Fitting a minibinder to an antirepressor protein

How can a small protein hold a surface that mixes charged arginines with aromatic and aliphatic side chains? It has to cover the greasy groups while leaving the polar ones with water or a suitable partner. The target posing this problem is an antirepressor protein C-terminal domain-containing protein from a termite gut metagenome. All structures and outcomes here are computed, and none has been tested by experiment.

The target sequence, possibly a single domain of the protein: METGITLQQMDALKCAIGYRPYRVENGIHVSTRNWCGYRQEMPFWEDLVVKGYATKRLHRLFNETVYSLSESGIKYLENVLSVKIKIS

The starting minibinder, which is the first running best: MMTKKEMYKETIKILEEMEKKDYKSKDEFLDDLAKAAKLFRAAADEDSFDEVFKILDEVLANLENTKESVRRHKKIAKKAFKKYLKENN

Predicted starting complex, target first:
Amino acid sequence: METGITLQQMDALKCAIGYRPYRVENGIHVSTRNWCGYRQEMPFWEDLVVKGYATKRLHRLFNETVYSLSESGIKYLENVLSVKIKIS
Amino acid sequence: MMTKKEMYKETIKILEEMEKKDYKSKDEFLDDLAKAAKLFRAAADEDSFDEVFKILDEVLANLENTKESVRRHKKIAKKAFKKYLKENN
Repeated sequence: METGITLQQMDALKCAIGYRPYRVENGIHVSTRNWCGYRQEMPFWEDLVVKGYATKRLHRLFNETVYSLSESGIKYLENVLSVKIKIS
Repeated sequence: MMTKKEMYKETIKILEEMEKKDYKSKDEFLDDLAKAAKLFRAAADEDSFDEVFKILDEVLANLENTKESVRRHKKIAKKAFKKYLKENN
């Protein structure tokens, strides 16, 4: 059983890296993104930041709070999904 | 509601208008850049926008409030947008 994060948070991590099962080749998912942006701070992402799985920044061009997976967040997601993730 | 083609044309128009401006501050530049970025985000496919997003992030991280920095980063941003817009013309 997963400890420490919700299903909503897991889906958010996958979404931020553009995770798609069909993109996994030889155990590797090549991701072209590591961000997800919102018009306001989102409590479920803020919890991921507190836990060290994400970072955040204010994005001046879109007036959004943008979240990205930290190195720890990527490693966590790799373990859960049993894949290697390359951010390109 | 604007079509994807109309959004691309408007993005190009904004970029052309920006080329003619001699910006006084980084905030003036960023206000115009935001207009182009929002339209491109609405019109572009996901992979193309992700590529441009990386460059826009780099611009935001490095931009200084000097005419030289603004002029340099304007060129960088324009090149990023034109790569995708050229491929669709």

Binder E46, on helix 3, forms a salt bridge with target R33. How does predicted affinity change with E46→R?

It holds about steady, and the substitution is not kept. The arginine lies against target R33 despite their like charges, which suggests that this bridge contributes little.

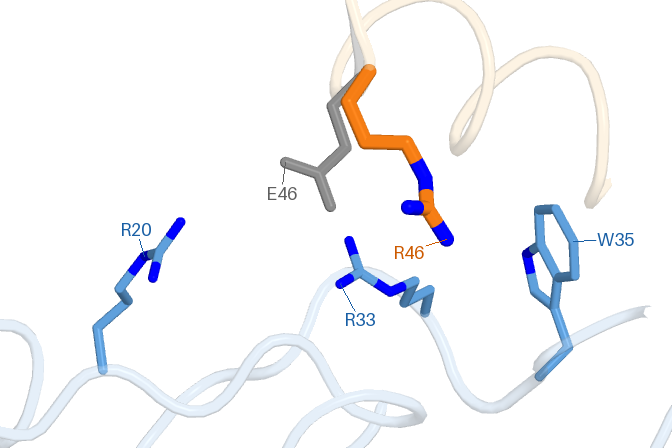
E46→R, with the old side chain gray, the new one orange and target R20, R33 and W35 blue. These views use one predicted model apiece and draw its polar contacts as dashes; only those that persist from model to model count as bonds in the text.

Binder D50 rests against target R33, pairs with its charge and hydrogen-bonds to target W35. True or false: D50→H would cost the binder some predicted binding.

True, and the loss is large. Histidine touches both target residues and hydrogen-bonds to R33, but the salt bridge and the bond to W35 are gone. A compact polar side chain may fit here better than a ring.

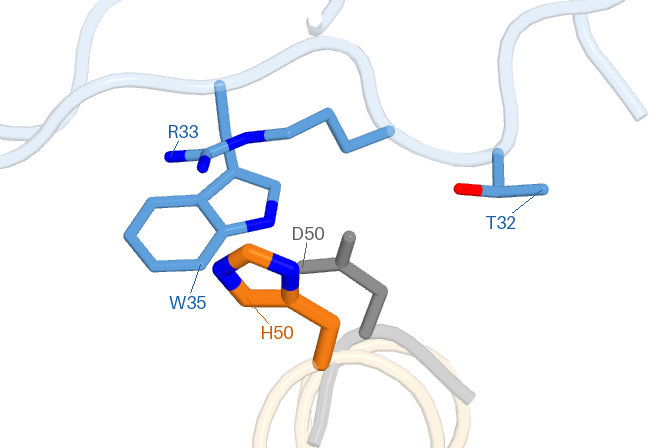
D50→H beside target T32, R33 and W35.

Suppose someone swaps in K38→M/D47→Q/D50→H. Binder K38 lies against target F62, D47 grazes target T32, and D50 engages target R33 and W35. Would that be an upgrade for predicted binding?

No, it is a severe downgrade, with no reliable placement of the binder. D50→H is damaging alone and may be explanation enough, so the other substitutions cannot be judged.

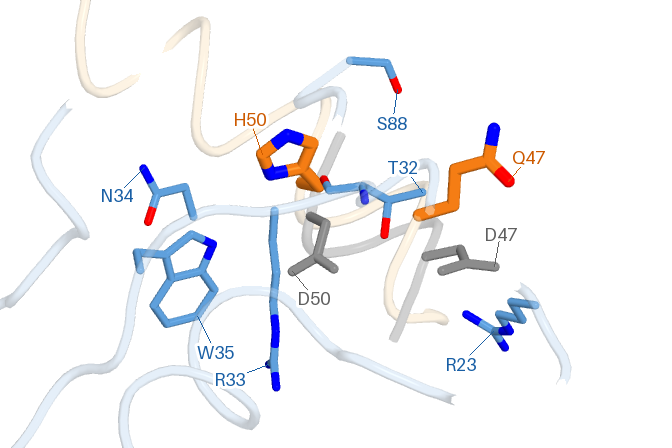
D50→H/D47→Q near target R23, T32, R33 and W35.

Binder D57 makes a salt bridge with target R57 and a hydrogen bond with target H59. Could D57→E cost the binder some of its modelled grip?

No, the predicted grip tightens, and this design becomes the running best. Glutamate keeps both interactions, while binder F53 loses touch with target V66. The extra methylene may let the acid reach its partners more comfortably, though the contacts alone do not explain the gain.

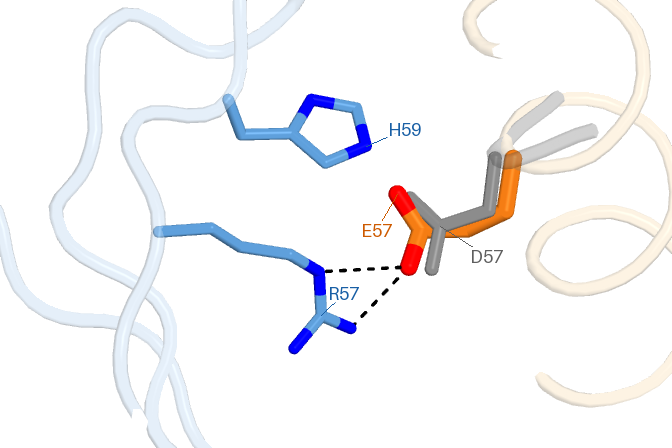
D57→E with target R57 and H59.

On helix 2, binder L33 sits against target L61. What does L33→Y do to predicted affinity?

Predicted affinity falls. Tyrosine finds no steady partner, and binder D27, L30 and D31 lose contacts with target R60, although D50 gains a bond to target W35 and L56 meets target F62. The larger ring probably fits poorly and shifts the helix.

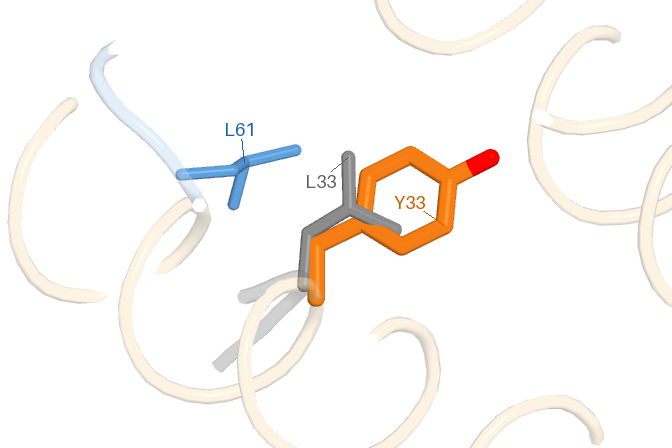
L33→Y next to target L61.

Binder E57 now pairs with target R57 and hydrogen-bonds to target H59. True or false: E57→H would weaken predicted binding.

True, by a wide margin, and the bound arrangement becomes too uncertain to read. Histidine is mostly neutral, so the likely cause is the loss of an acid facing the target's arginine.

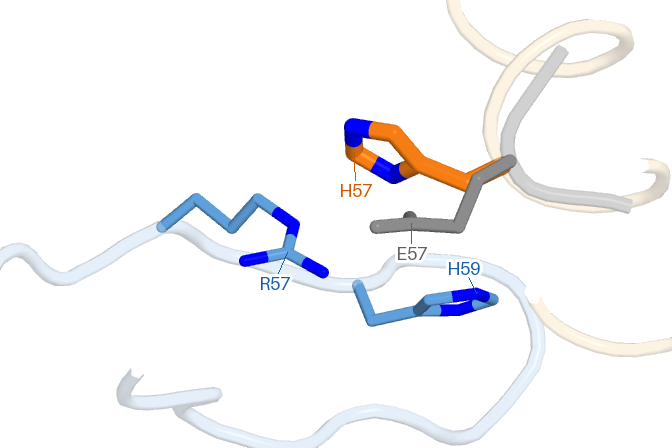
E57→H with target R57 and H59.

Binder L30 touches target R60 and L61, binder D50 pairs with target R33, and binder L60 lies along target H59, R60 and L61. Suppose L30→I/D50→L/L60→F goes in. Is that a predicted upgrade?

No, it is a steep downgrade that leaves no trustworthy complex. Lost polarity at binder position 50 or added bulk at 60 could be responsible, but the effects cannot be separated.

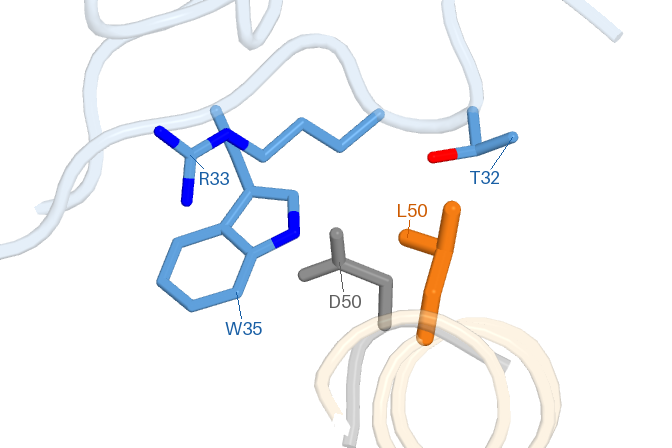
D50→L beside target T32, R33 and W35.

In the running best, R41 lies on target W35 and F62 and pairs with target E64, D47 pairs with target R23, and L60 touches target H59 through L61. Could R41→E/D47→W/L60→T loosen the modelled grip?

Yes, the predicted grip loosens greatly, and the binder's position is unresolved. The substitutions remove the charges that paired with target E64 and R23 and shrink a hydrophobic side chain. Any of these might hurt.

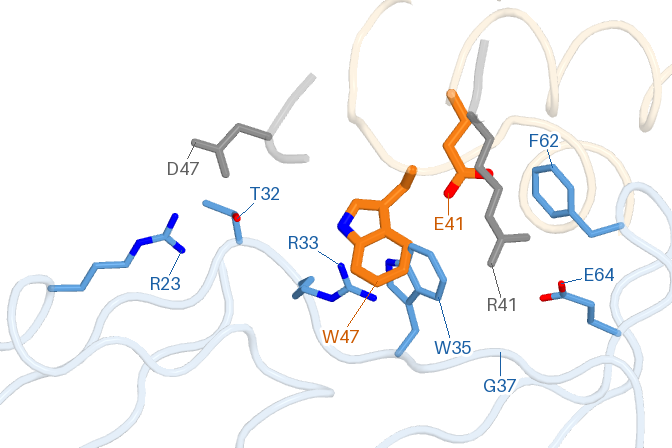
R41→E/D47→W, with the variant laid onto the earlier design's pose, near target R23, W35, F62 and E64.

Binder K38, R41 and F53 all touch target F62. The latter two also reach target W35, while R41 pairs with target E64 and F53 meets target H59. Where does predicted affinity go with K38→V/R41→Y/F53→T?

It drops sharply, and no dependable binding mode emerges. Valine and threonine are short, branched and less suited to helices, so they may leave the target's rings uncovered. The missing arginine is also a suspect.

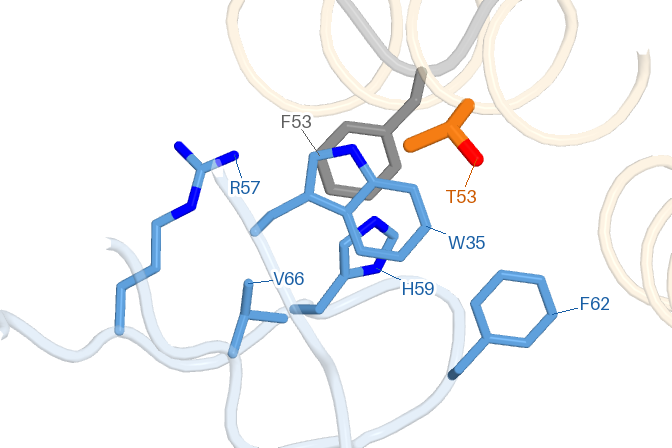
F53→T among target W35, H59, F62 and V66.

Binder K54 hydrogen-bonds to the backbone of target T32 and S88. True or false: K54→E would sacrifice some predicted binding.

True, binding is predicted to weaken. Glutamate only brushes target W35. Lysine can donate hydrogen bonds to backbone oxygens and a carboxylate cannot, which plausibly accounts for the loss.

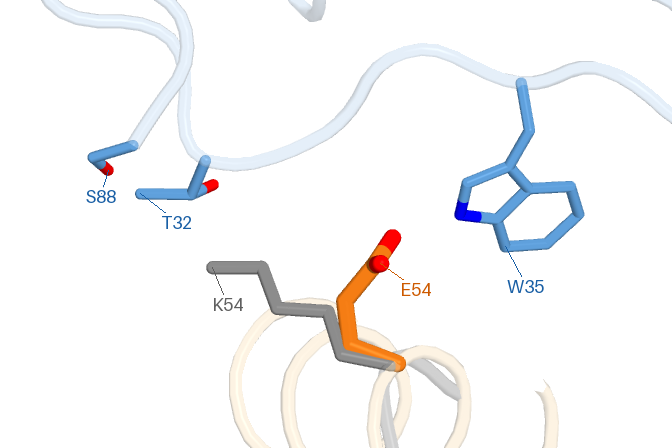
K54→E near target T32, W35 and S88.

Binder D27 holds target R60 through a salt bridge and a backbone hydrogen bond. Suppose the substitution is D27→N. Would predicted binding improve?

No, it is more of a wash, and the running best stands. Asparagine retains the backbone bond without the salt bridge, so this charge appears dispensable.

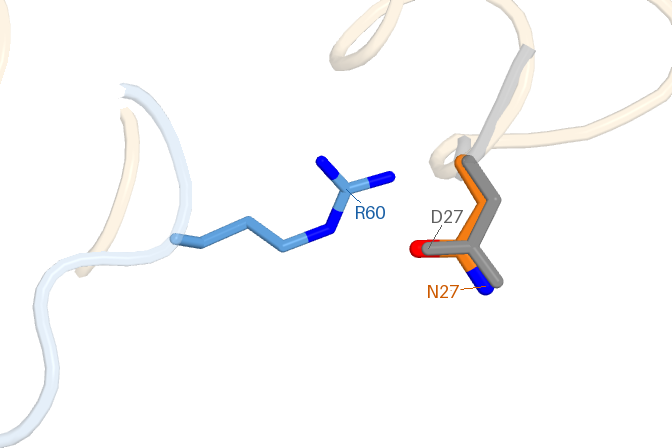
D27→N beside target R60.

Binder D50 pairs with target R33, binder E57 engages target R57 and H59, and binder L60 rests on target H59, R60 and L61. Could D50→N/E57→D/L60→E cost some modelled grip?

No, the predicted grip tightens. All three substitutions enter the running best, returning binder position 57 to its original aspartate. Binder N50 hydrogen-bonds to target T32 and W35, D57 keeps both partners, and E60 preserves leucine's contacts while adding hydrogen bonds to the backbone of target R60 and L61. Elsewhere, binder D47 gains a bond to target T32 and F53 regains target V66, while D27, L30 and D31 give up contacts with target R60. A carboxylate suits a loop's exposed backbone NH groups, making E60 an attractive explanation, but this trial isolates no single substitution.

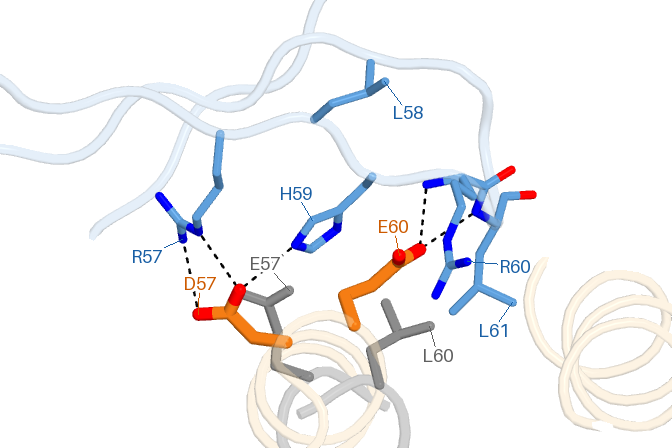
L60→E/E57→D along target R57, L58, H59, R60 and L61.

Binder R41 still spans target W35 and F62 and forms a salt bridge with target E64. How does predicted affinity respond to R41→H?

It declines. Histidine makes no lasting contact, and binder A37, F49 and L56 all lose touch with target F62. Arginine's reach and charge seem to help organize the packing around that ring.

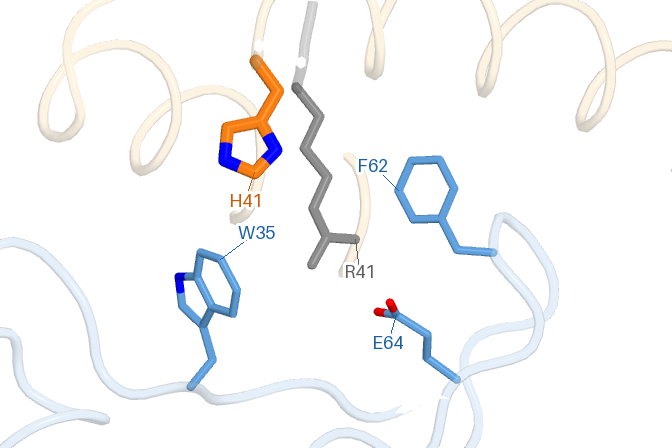
R41→H with target W35, F62 and E64.

Binder E60 lies along target H59, R60 and L61, bonding to the backbone of the last two. True or false: E60→W would forfeit some predicted binding.

True, a great deal of it. Tryptophan touches only target R60, while binder L33 loses target L61 and binder D57 loses target H59. The bulky indole cannot accept those backbone bonds and probably pushes its neighbors away from the target.

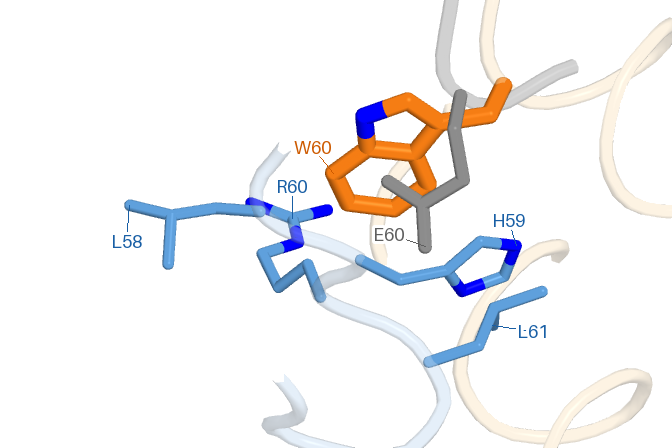
E60→W beside target H59, R60 and L61.

Binder N50 bonds to target T32 and W35, E60 bonds to the target's loop backbone, and K74 on helix 4 has no steady target contact. Suppose someone makes N50→D/E60→L/K74→A. Is that an upgrade in predicted binding?

No, it is a major downgrade. Binder D50 regains its bridge to target R33 and helix 2 recovers its contacts with target R60, while A74 stays out of the interface. However, binder L60 lacks the backbone bonds, E46 loses its bridge to target R20, and D47 loses its bonds to target R23 and T32. This supports the value of N50 and E60 together, although an effect of K74→A on the fold cannot be excluded.

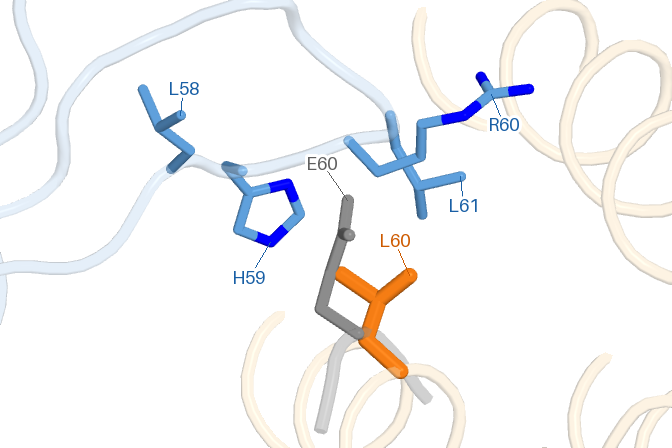
E60→L beside target H59, R60 and L61.

Binder D47 forms a salt bridge with target R23 and both touches and hydrogen-bonds to target T32. Could D47→F weaken the modelled grip?

Yes, the predicted grip loosens. Phenylalanine still touches target T32 but makes neither polar interaction, and binder E46 loses its bridge to target R20. This arginine-rich patch apparently prefers an acid to a hydrophobic ring.

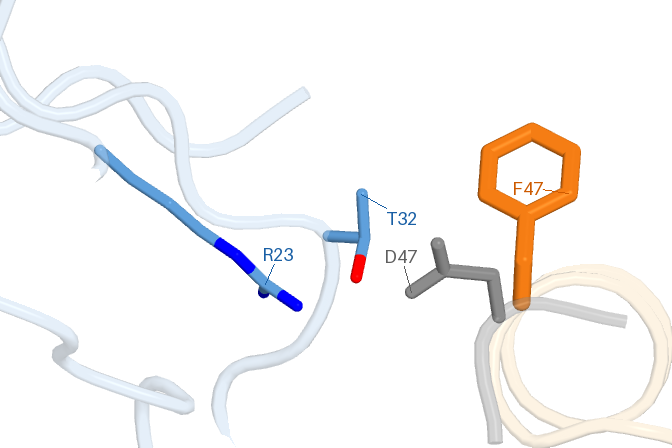
D47→F near target R23 and T32.

The best design overall differs from the start by D50→N/L60→E. It is predicted to bind better than the start, with a confidently modelled interface.

Its sequence: MMTKKEMYKETIKILEEMEKKDYKSKDEFLDDLAKAAKLFRAAADEDSFNEVFKILDEVEANLENTKESVRRHKKIAKKAFKKYLKENN

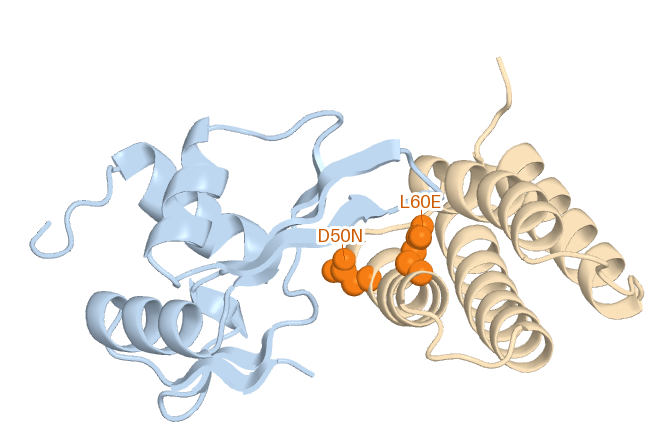
The final complex, with the target pale blue, the binder pale orange and the side chains that differ from the start as orange spheres.

What, then, does this target want? The predictions favor a hydrophobic center built from binder helices 2 and 3. Binder L30, L33, A34 and L56 surround target L61, while A37, K38, F49 and F53 between them cover target F62 and W35. A long cationic side chain at binder position 41 spans both rings and reaches target E64.

Around that center, the predictions favor acids at binder positions 47 and 57, facing target R23 and R57, and a hydrogen-bond donor such as lysine at 54. They also favor a small amide at binder position 50 together with a glutamate at 60 that bonds to the target's loop backbone. The charges at binder positions 27 and 46 seem to matter less in the designs where they are changed. The modelled results argue against reversing the charge at binder position 54 and against the rings tried at 33, 41, 47, 50, 57 and 60.